Antibody Fv variants against a Rhodococcus polyketide cyclase/dehydrase

Target, polyketide cyclase/dehydrase from Rhodococcus: MARITGEVLIDAAITEVFDTVADERNEPRYNPRIVRAEMLTHEPVGAGSRFVAEPKGLGARGRMVLEMVEYQRPHRLHNVICSSYAHAHGTLTFAETGGGTRLRWDWAMRLVGPMRVLTPVLVFVGPRWERRNWVDLKNYLEGPSR

Starting Fv, numbered sequentially along each chain: VH: QVQLQESGAELVRPGASVKLSCKASGYTSDYGYSNWVKQRPGQGLEWIGNISSYSGSTNYNQKFKDKATLTVDKSSNTAYIQLSSPTSEDSAVYYCTRFLRGRIYWGQGTTLTVSA VL: DIQLTQSPALMSASPGEKVTMTCSASSSTNRIYWYQQKPRSSPKPWIYLASNLASGVPARFSGSGSGTSYSLTISSMEAEDAATYYCQQRSFSTSTFGGGTKLELK

Backbone model:
Amino acid sequence: MARITGEVLIDAAITEVFDTVADERNEPRYNPRIVRAEMLTHEPVGAGSRFVAEPKGLGARGRMVLEMVEYQRPHRLHNVICSSYAHAHGTLTFAETGGGTRLRWDWAMRLVGPMRVLTPVLVFVGPRWERRNWVDLKNYLEGPSR
Amino acid sequence: QVQLQESGAELVRPGASVKLSCKASGYTSDYGYSNWVKQRPGQGLEWIGNISSYSGSTNYNQKFKDKATLTVDKSSNTAYIQLSSPTSEDSAVYYCTRFLRGRIYWGQGTTLTVSA
Amino acid sequence: DIQLTQSPALMSASPGEKVTMTCSASSSTNRIYWYQQKPRSSPKPWIYLASNLASGVPARFSGSGSGTSYSLTISSMEAEDAATYYCQQRSFSTSTFGGGTKLELK
């Protein structure tokens, strides 16, 4: 079980940052490693919402199911993510900081099945990967529309 | 689609408090920070401060800390600037602006004239 | 707080001339924005994050720079480009404008 934590400062309002992150269907817009995401439950997005996301290059075998266990707009999300190769759970927290938002993540992640042999790589590389994902969100929200 | 509509021109006597408004439309009411900018005739732009539409939390340019008070009414999606004890130096155009989804939006400006 | 100094305060250019104006920051920043303002009009967003042209801005405009030194360039002056140009930095809690560069048609 690897614990992955970090934070990033985003020059966007807390409600905008939260709503963008809480709706998993937005992730393909800012994360180049996710090619599509769909909502499995009905609107509106909230506690109990579930999504499926498909990473680039893995097709259906790479699909991840995200369940939103706790939804406290605009400050906190508690998510569980399951796939055939990894399980993760943890929190995203959002706080106002001047004219922007501090986003903090705190994940517990484990590899499952044959991928378990890569656990030392996950411990070393995982924090850097997670930070890169959130820096991509930062760039998306701070930049002009495409 | 996003529009910032400012209140009309004002003529006030020195010392008479004045409150200017900026109504936003075309987006979610609790999004973003409303910024206020001052421009005196023939002069440059000065940032006054901003206010969160979600929390009402404010940040001020130190120069304007004792001059301006920023408030919001979330239900009407309207931001306000109140100027205390106006003098002729407060005669200017006041703009509201917002940064939203990577874009910057400006109101049309409100001209304030403080009579001599 | 970051202070911005724009140079020159006033300049002239004939049609077709290359125009360059600068914005210097008192400390390093990567959140520089440019605005065009014509008389009796509100400022218009012109360049985002130092180098990204706003929608509708002619391709003859460009922005560059990093750290403390930024510039706006017009590759070939046109009459409609006569205006005052402002740079702005935005931090999480504060913002600052430069003093402006007035560009006149010669």

All structures and outcomes here came from a prediction model, and binding was never measured.

Light-chain S91G, in CDR-L3, came out ahead of the starting design in the prediction and became the template. Neither serine nor glycine held a steady target contact, but the neighboring light-chain Phe92 gained a backbone hydrogen bond to target Gly98, so glycine's flexibility may have let the loop settle differently. Heavy-chain Arg101 also gained a backbone hydrogen bond to target Arg146, while heavy-chain Tyr31 stopped packing against target Asp19 and heavy-chain Arg103 lost its hydrogen bond to target Ser145.

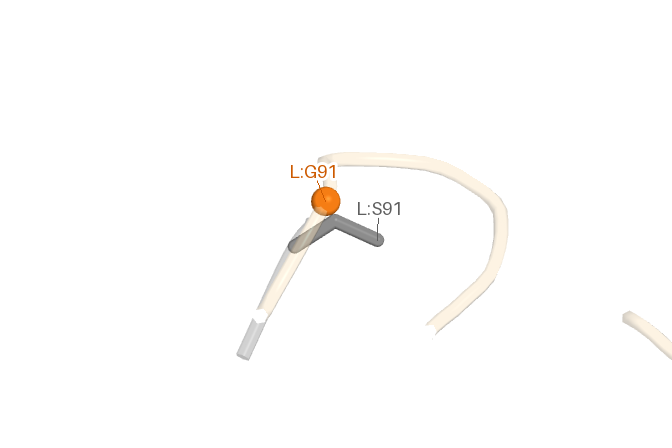
Light-chain S91G, with the old side chain in gray, the new residue in orange and no target residue (blue in the close-ups) near enough to draw. Throughout, dashed lines are the polar contacts of just the one model drawn; the text counts only contacts that most of the models share.

Heavy-chain Y31K, in CDR-H1, left the prediction about level, and the template stayed as it was. Lysine kept tyrosine's backbone hydrogen bond to target Thr15 and added packing against that residue. However, heavy-chain Asp30 now lay against the like-charged target Glu16, and heavy-chain Tyr33 lost its hydrogen bond to the backbone of target Gly98. The gains and losses may have canceled.

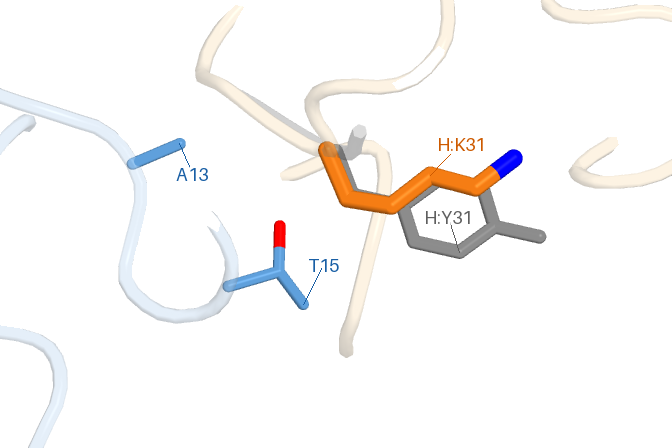
Heavy-chain Y31K with target Ala13 and Thr15.

With light-chain S93R, in CDR-L3, the Fv was less likely to bind, by the model, and the edit was dropped. Serine had only grazed target Gly98, and arginine did no more than graze Gly98 and Gly99. Heavy-chain Arg103 gained a hydrogen bond to the backbone of target Pro144. The contacts did not explain the setback, though a long, charged side chain may be poorly suited to a glycine loop with no charge to pair with.

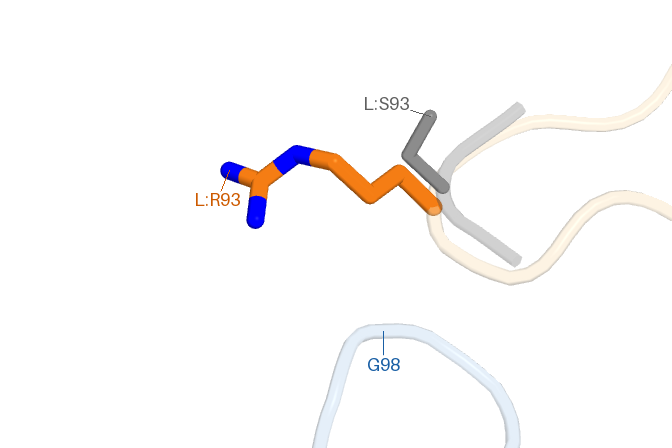
Light-chain S93R with target Gly98.

Heavy-chain S34A, in CDR-H1, came out ahead in the prediction and joined S91G in the template. Neither residue made steady contact with the target, and the adjacent heavy-chain Tyr33 lost its hydrogen bond to the backbone of target Gly98. Removing the hydroxyl may have suited packing within the antibody, but nothing at the interface accounted for the gain.

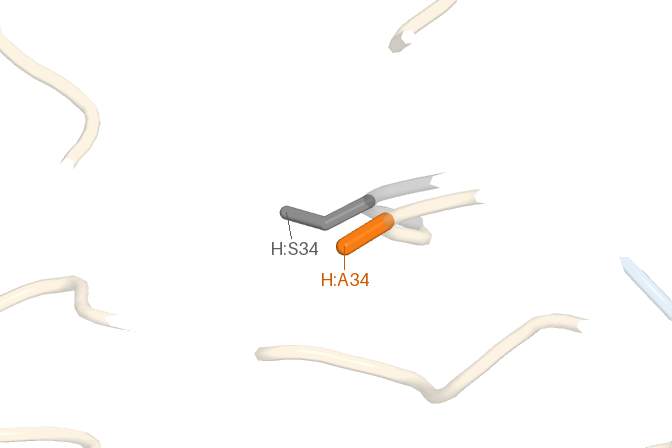
Heavy-chain S34A, with no target residue near enough to draw.

Heavy-chain F99R, in CDR-H3, made the Fv more likely to bind, by the model, and was carried forward. Phenylalanine had rested against target Asp11 and Glu142, acidic residues to which its ring offered no opposite charge. Arginine kept that packing and added a salt bridge to Asp11 and a hydrogen bond to the backbone of Glu142. This better chemical match probably outweighed the packing that light-chain Arg31 lost against target Asp11.

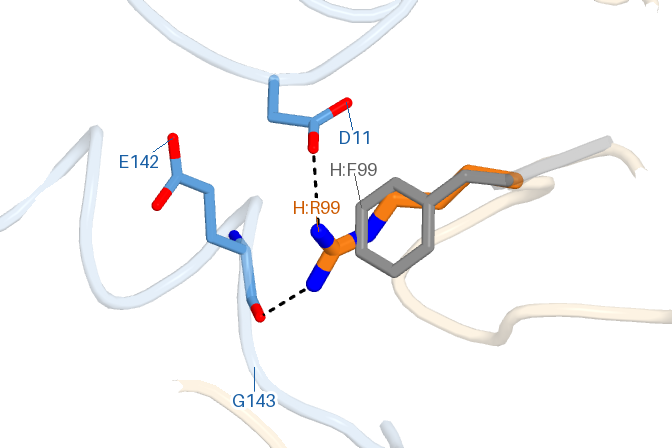
Heavy-chain F99R with target Asp11, Glu142 and Gly143.

The variant with light-chain R90K, in CDR-L3, fell behind the template in the prediction and was not kept. Arginine had formed a salt bridge with target Asp11, whereas lysine made only glancing contact with it. Positive charge alone was apparently not enough. Arginine's longer reach and broad guanidinium group may have been needed to meet the carboxylate from this position.

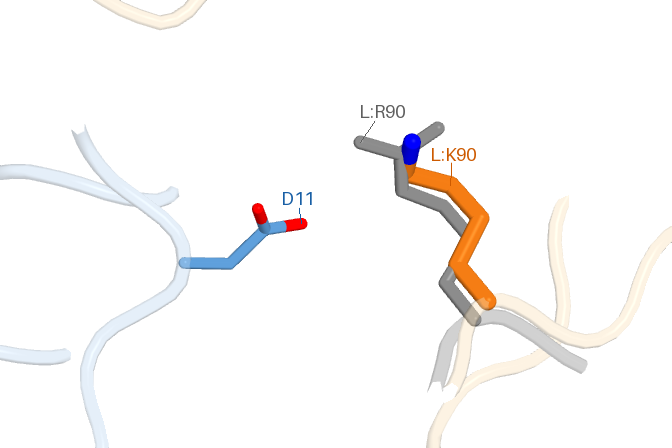
Light-chain R90K with target Asp11.

Heavy-chain S55T, in CDR-H2, was less likely to bind, by the model, so serine stayed. Both hydroxyls hydrogen-bonded to Glu96, on a strand of the target. Light-chain Asn52 gained packing on target Pro144, but heavy-chain Tyr54, next to the edit, lost its packing on target Ile14. Threonine's extra methyl group may have nudged the loop enough to cost that hydrophobic contact.

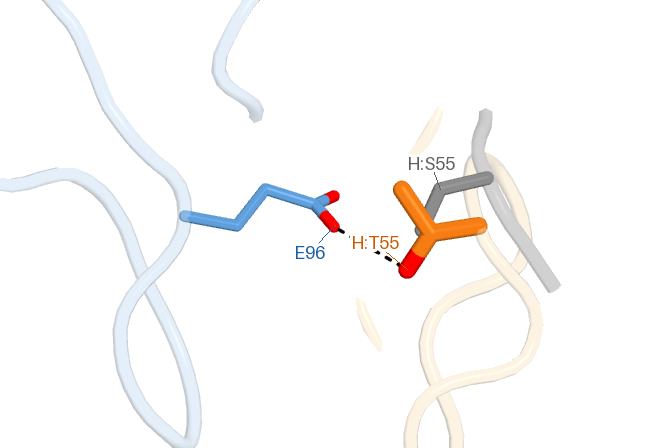
Heavy-chain S55T with target Glu96.

Light-chain F92V, in CDR-L3, came out far behind in the prediction and was discarded. Phenylalanine had packed against target Leu9, Ile10, Asp11, Thr97 and Gly100, while its backbone hydrogen-bonded to Thr97 and Gly98. Valine packed only against Leu9, and its backbone bonded to Gly99 instead. Light-chain Asn52 gained packing on target Pro144, but valine was probably too small to cover the surface that the ring had filled.

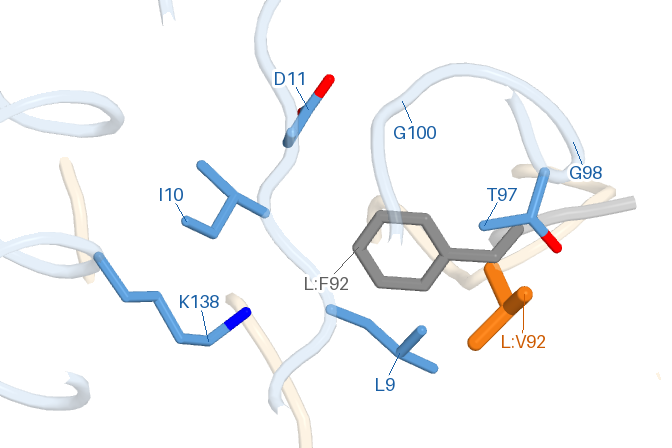
Light-chain F92V with target Leu9, Ile10, Asp11, Thr97, Gly98, Gly100 and Lys138.

Heavy-chain Y31K, repeated on the template that now held S34A and F99R, made no real difference to the prediction and was left out. Here tyrosine only brushed target Ala13, while lysine packed against target Thr15 and made a backbone hydrogen bond to it. Closer contact with the start of this helix had brought no predicted benefit in either background, suggesting that little depended on the choice between these side chains.

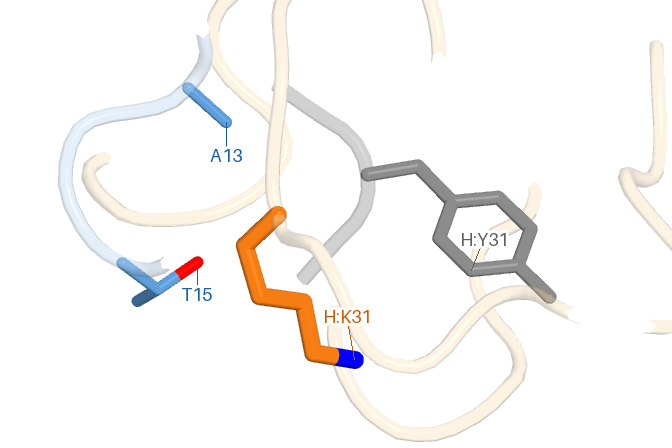
Heavy-chain Y31K on the later template, with target Ala13 and Thr15.

Light-chain R90G left the Fv much less likely to bind, by the model, and arginine was retained. Glycine lost the salt bridge to target Asp11 and had no steady target contact of its own. Heavy-chain Arg99 also stopped packing against target Glu142. Together with the smaller setback from lysine, this suggested that light-chain Arg90 both paired with Asp11 and helped hold the nearby interface in place.

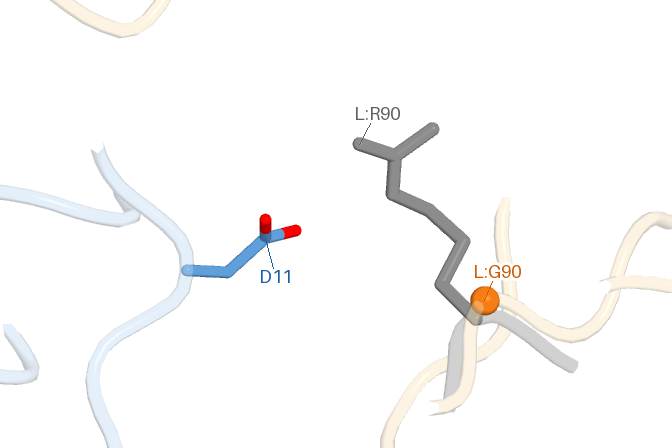
Light-chain R90G with target Asp11.

For heavy-chain T28S, in CDR-H1, the predicted outcome was about the same as for the template, which was kept. Neither threonine nor serine touched the target steadily, so the missing methyl group had no contact to give up. Light-chain Phe92 lost its backbone hydrogen bond to target Gly98 without an evident penalty, a reason not to attribute the earlier S91G gain to that bond alone.

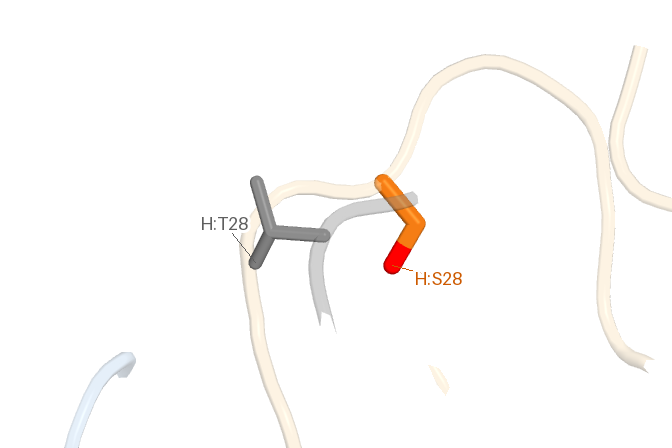
Heavy-chain T28S, with the old binder laid onto the new pose and no target residue near enough to draw.

Light-chain N52K, in CDR-L2, was about as likely to bind as the template, by the model, and was not adopted. Asparagine had lightly touched Pro144, in the tail of the target sequence, and lysine packed against it. The new charge formed no salt bridge, and the extra packing seemed to be worth little.

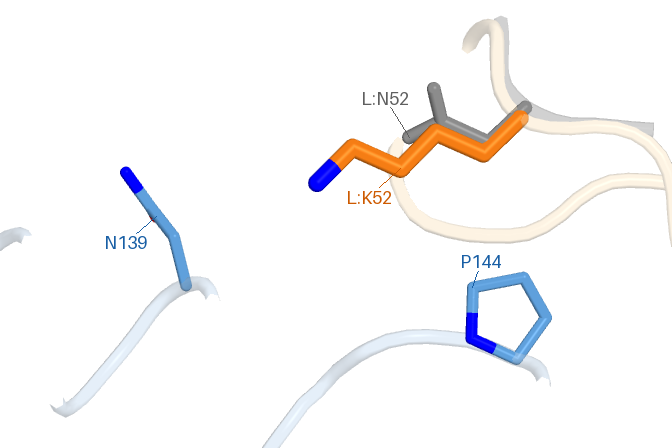
Light-chain N52K with target Asn139 and Pro144.

Light-chain N52W also finished level in the prediction, leaving the template unchanged. Tryptophan extended asparagine's faint contact with target Pro144 into packing against Asn139, Gly143 and Pro144. The larger footprint brought no predicted advantage, perhaps because it lay at the rim of the interface, on a tail that may be mobile.

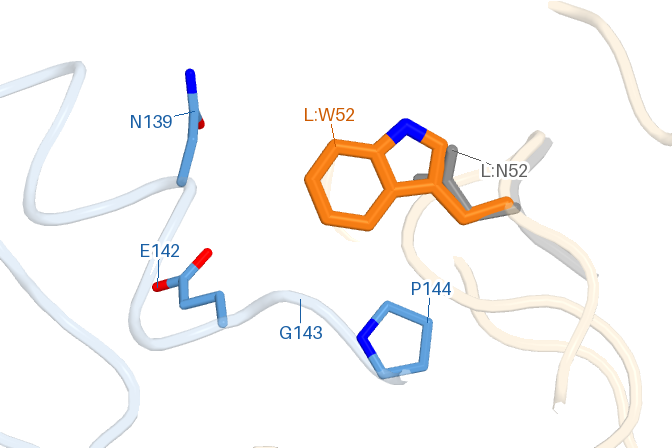
Light-chain N52W with target Asn139, Glu142, Gly143 and Pro144.

Light-chain F92W came out neither ahead nor behind in the prediction, and phenylalanine stayed. Tryptophan preserved the packing on target Leu9, Ile10 and Asp11 and the backbone hydrogen bond to Gly98, but gave up the contacts with Thr97 and Gly100. Light-chain Arg31 regained packing on target Asp11. Set against valine, this suggested that the position needed a side chain large enough to span target Leu9 to Asp11, which either aromatic could do.

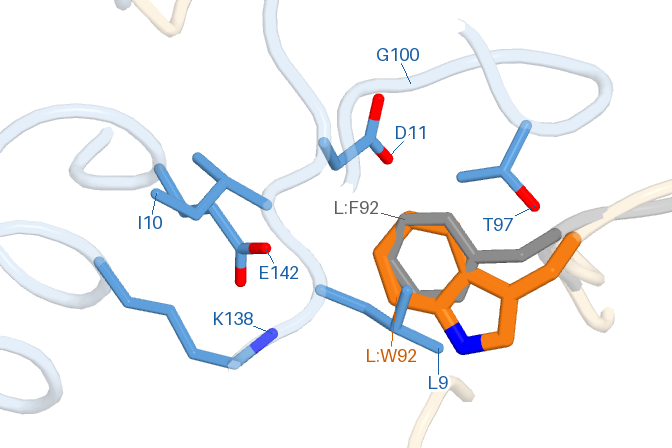
Light-chain F92W with target Leu9, Ile10, Asp11, Thr97, Gly100, Lys138 and Glu142.

With light-chain N52Y, the model's assessment was essentially unchanged, and the edit was set aside. Tyrosine packed against target Pro144, which asparagine had only skimmed. Aromatic rings often stack well on proline, but as with lysine and tryptophan, firmer contact from this position appeared to add little.

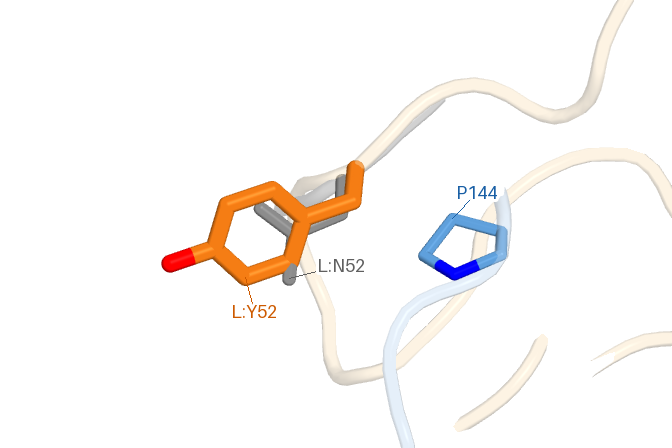
Light-chain N52Y with target Pro144.

The best design overall carried light-chain S91G with heavy-chain S34A and F99R. It came out far ahead of the starting Fv in the prediction, and the model was confident in its interface.

Final Fv: VH: QVQLQESGAELVRPGASVKLSCKASGYTSDYGYANWVKQRPGQGLEWIGNISSYSGSTNYNQKFKDKATLTVDKSSNTAYIQLSSPTSEDSAVYYCTRRLRGRIYWGQGTTLTVSA VL: DIQLTQSPALMSASPGEKVTMTCSASSSTNRIYWYQQKPRSSPKPWIYLASNLASGVPARFSGSGSGTSYSLTISSMEAEDAATYYCQQRGFSTSTFGGGTKLELK

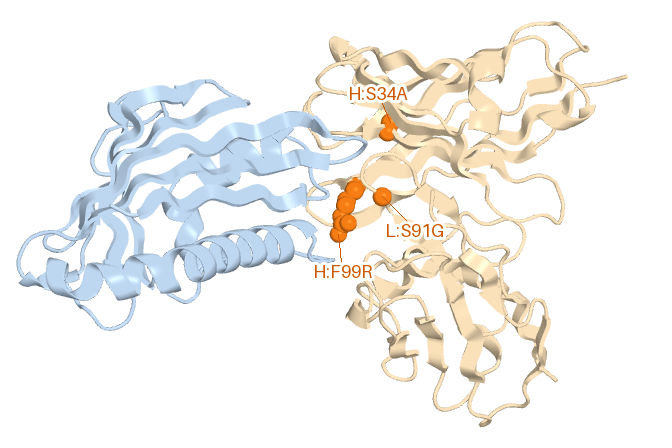
The whole final complex, with the target in pale blue, the binder in pale orange and the side chains that differ from the start as orange spheres.

The predictions favored arginines around the target's acidic Asp11 and Glu142. Light-chain Arg90 and heavy-chain Arg99 formed salt bridges with Asp11, and Arg99 also bonded to the backbone of Glu142. Light-chain Arg31, which was never edited, paired with both acids, although it lay close to the like-charged target Lys138. Beside this cluster, the model favored a large aromatic, phenylalanine or tryptophan, at light-chain position 92 to cover target Leu9 to Asp11.

At target Glu96, heavy-chain Ser52 and Ser55 supplied hydrogen bonds, with serine preferred to threonine at position 55. Heavy-chain Tyr54 packed on target Ile14, Thr15 and Pro74, heavy-chain Tyr33 on target Gly98 and Gly99, and light-chain Tyr48 on target Pro144, though none of these tyrosines was tested by an edit. Away from direct contact, the predictions favored glycine at light-chain position 91 and alanine at heavy-chain position 34.

The substitutions to avoid, by the model, were lysine and especially glycine at light-chain position 90, valine at light-chain 92, arginine at light-chain 93 and threonine at heavy-chain 55. Extra contact with target Thr15 from heavy-chain position 31, or with the target's tail from light-chain position 52, was tolerated but gave no predicted gain.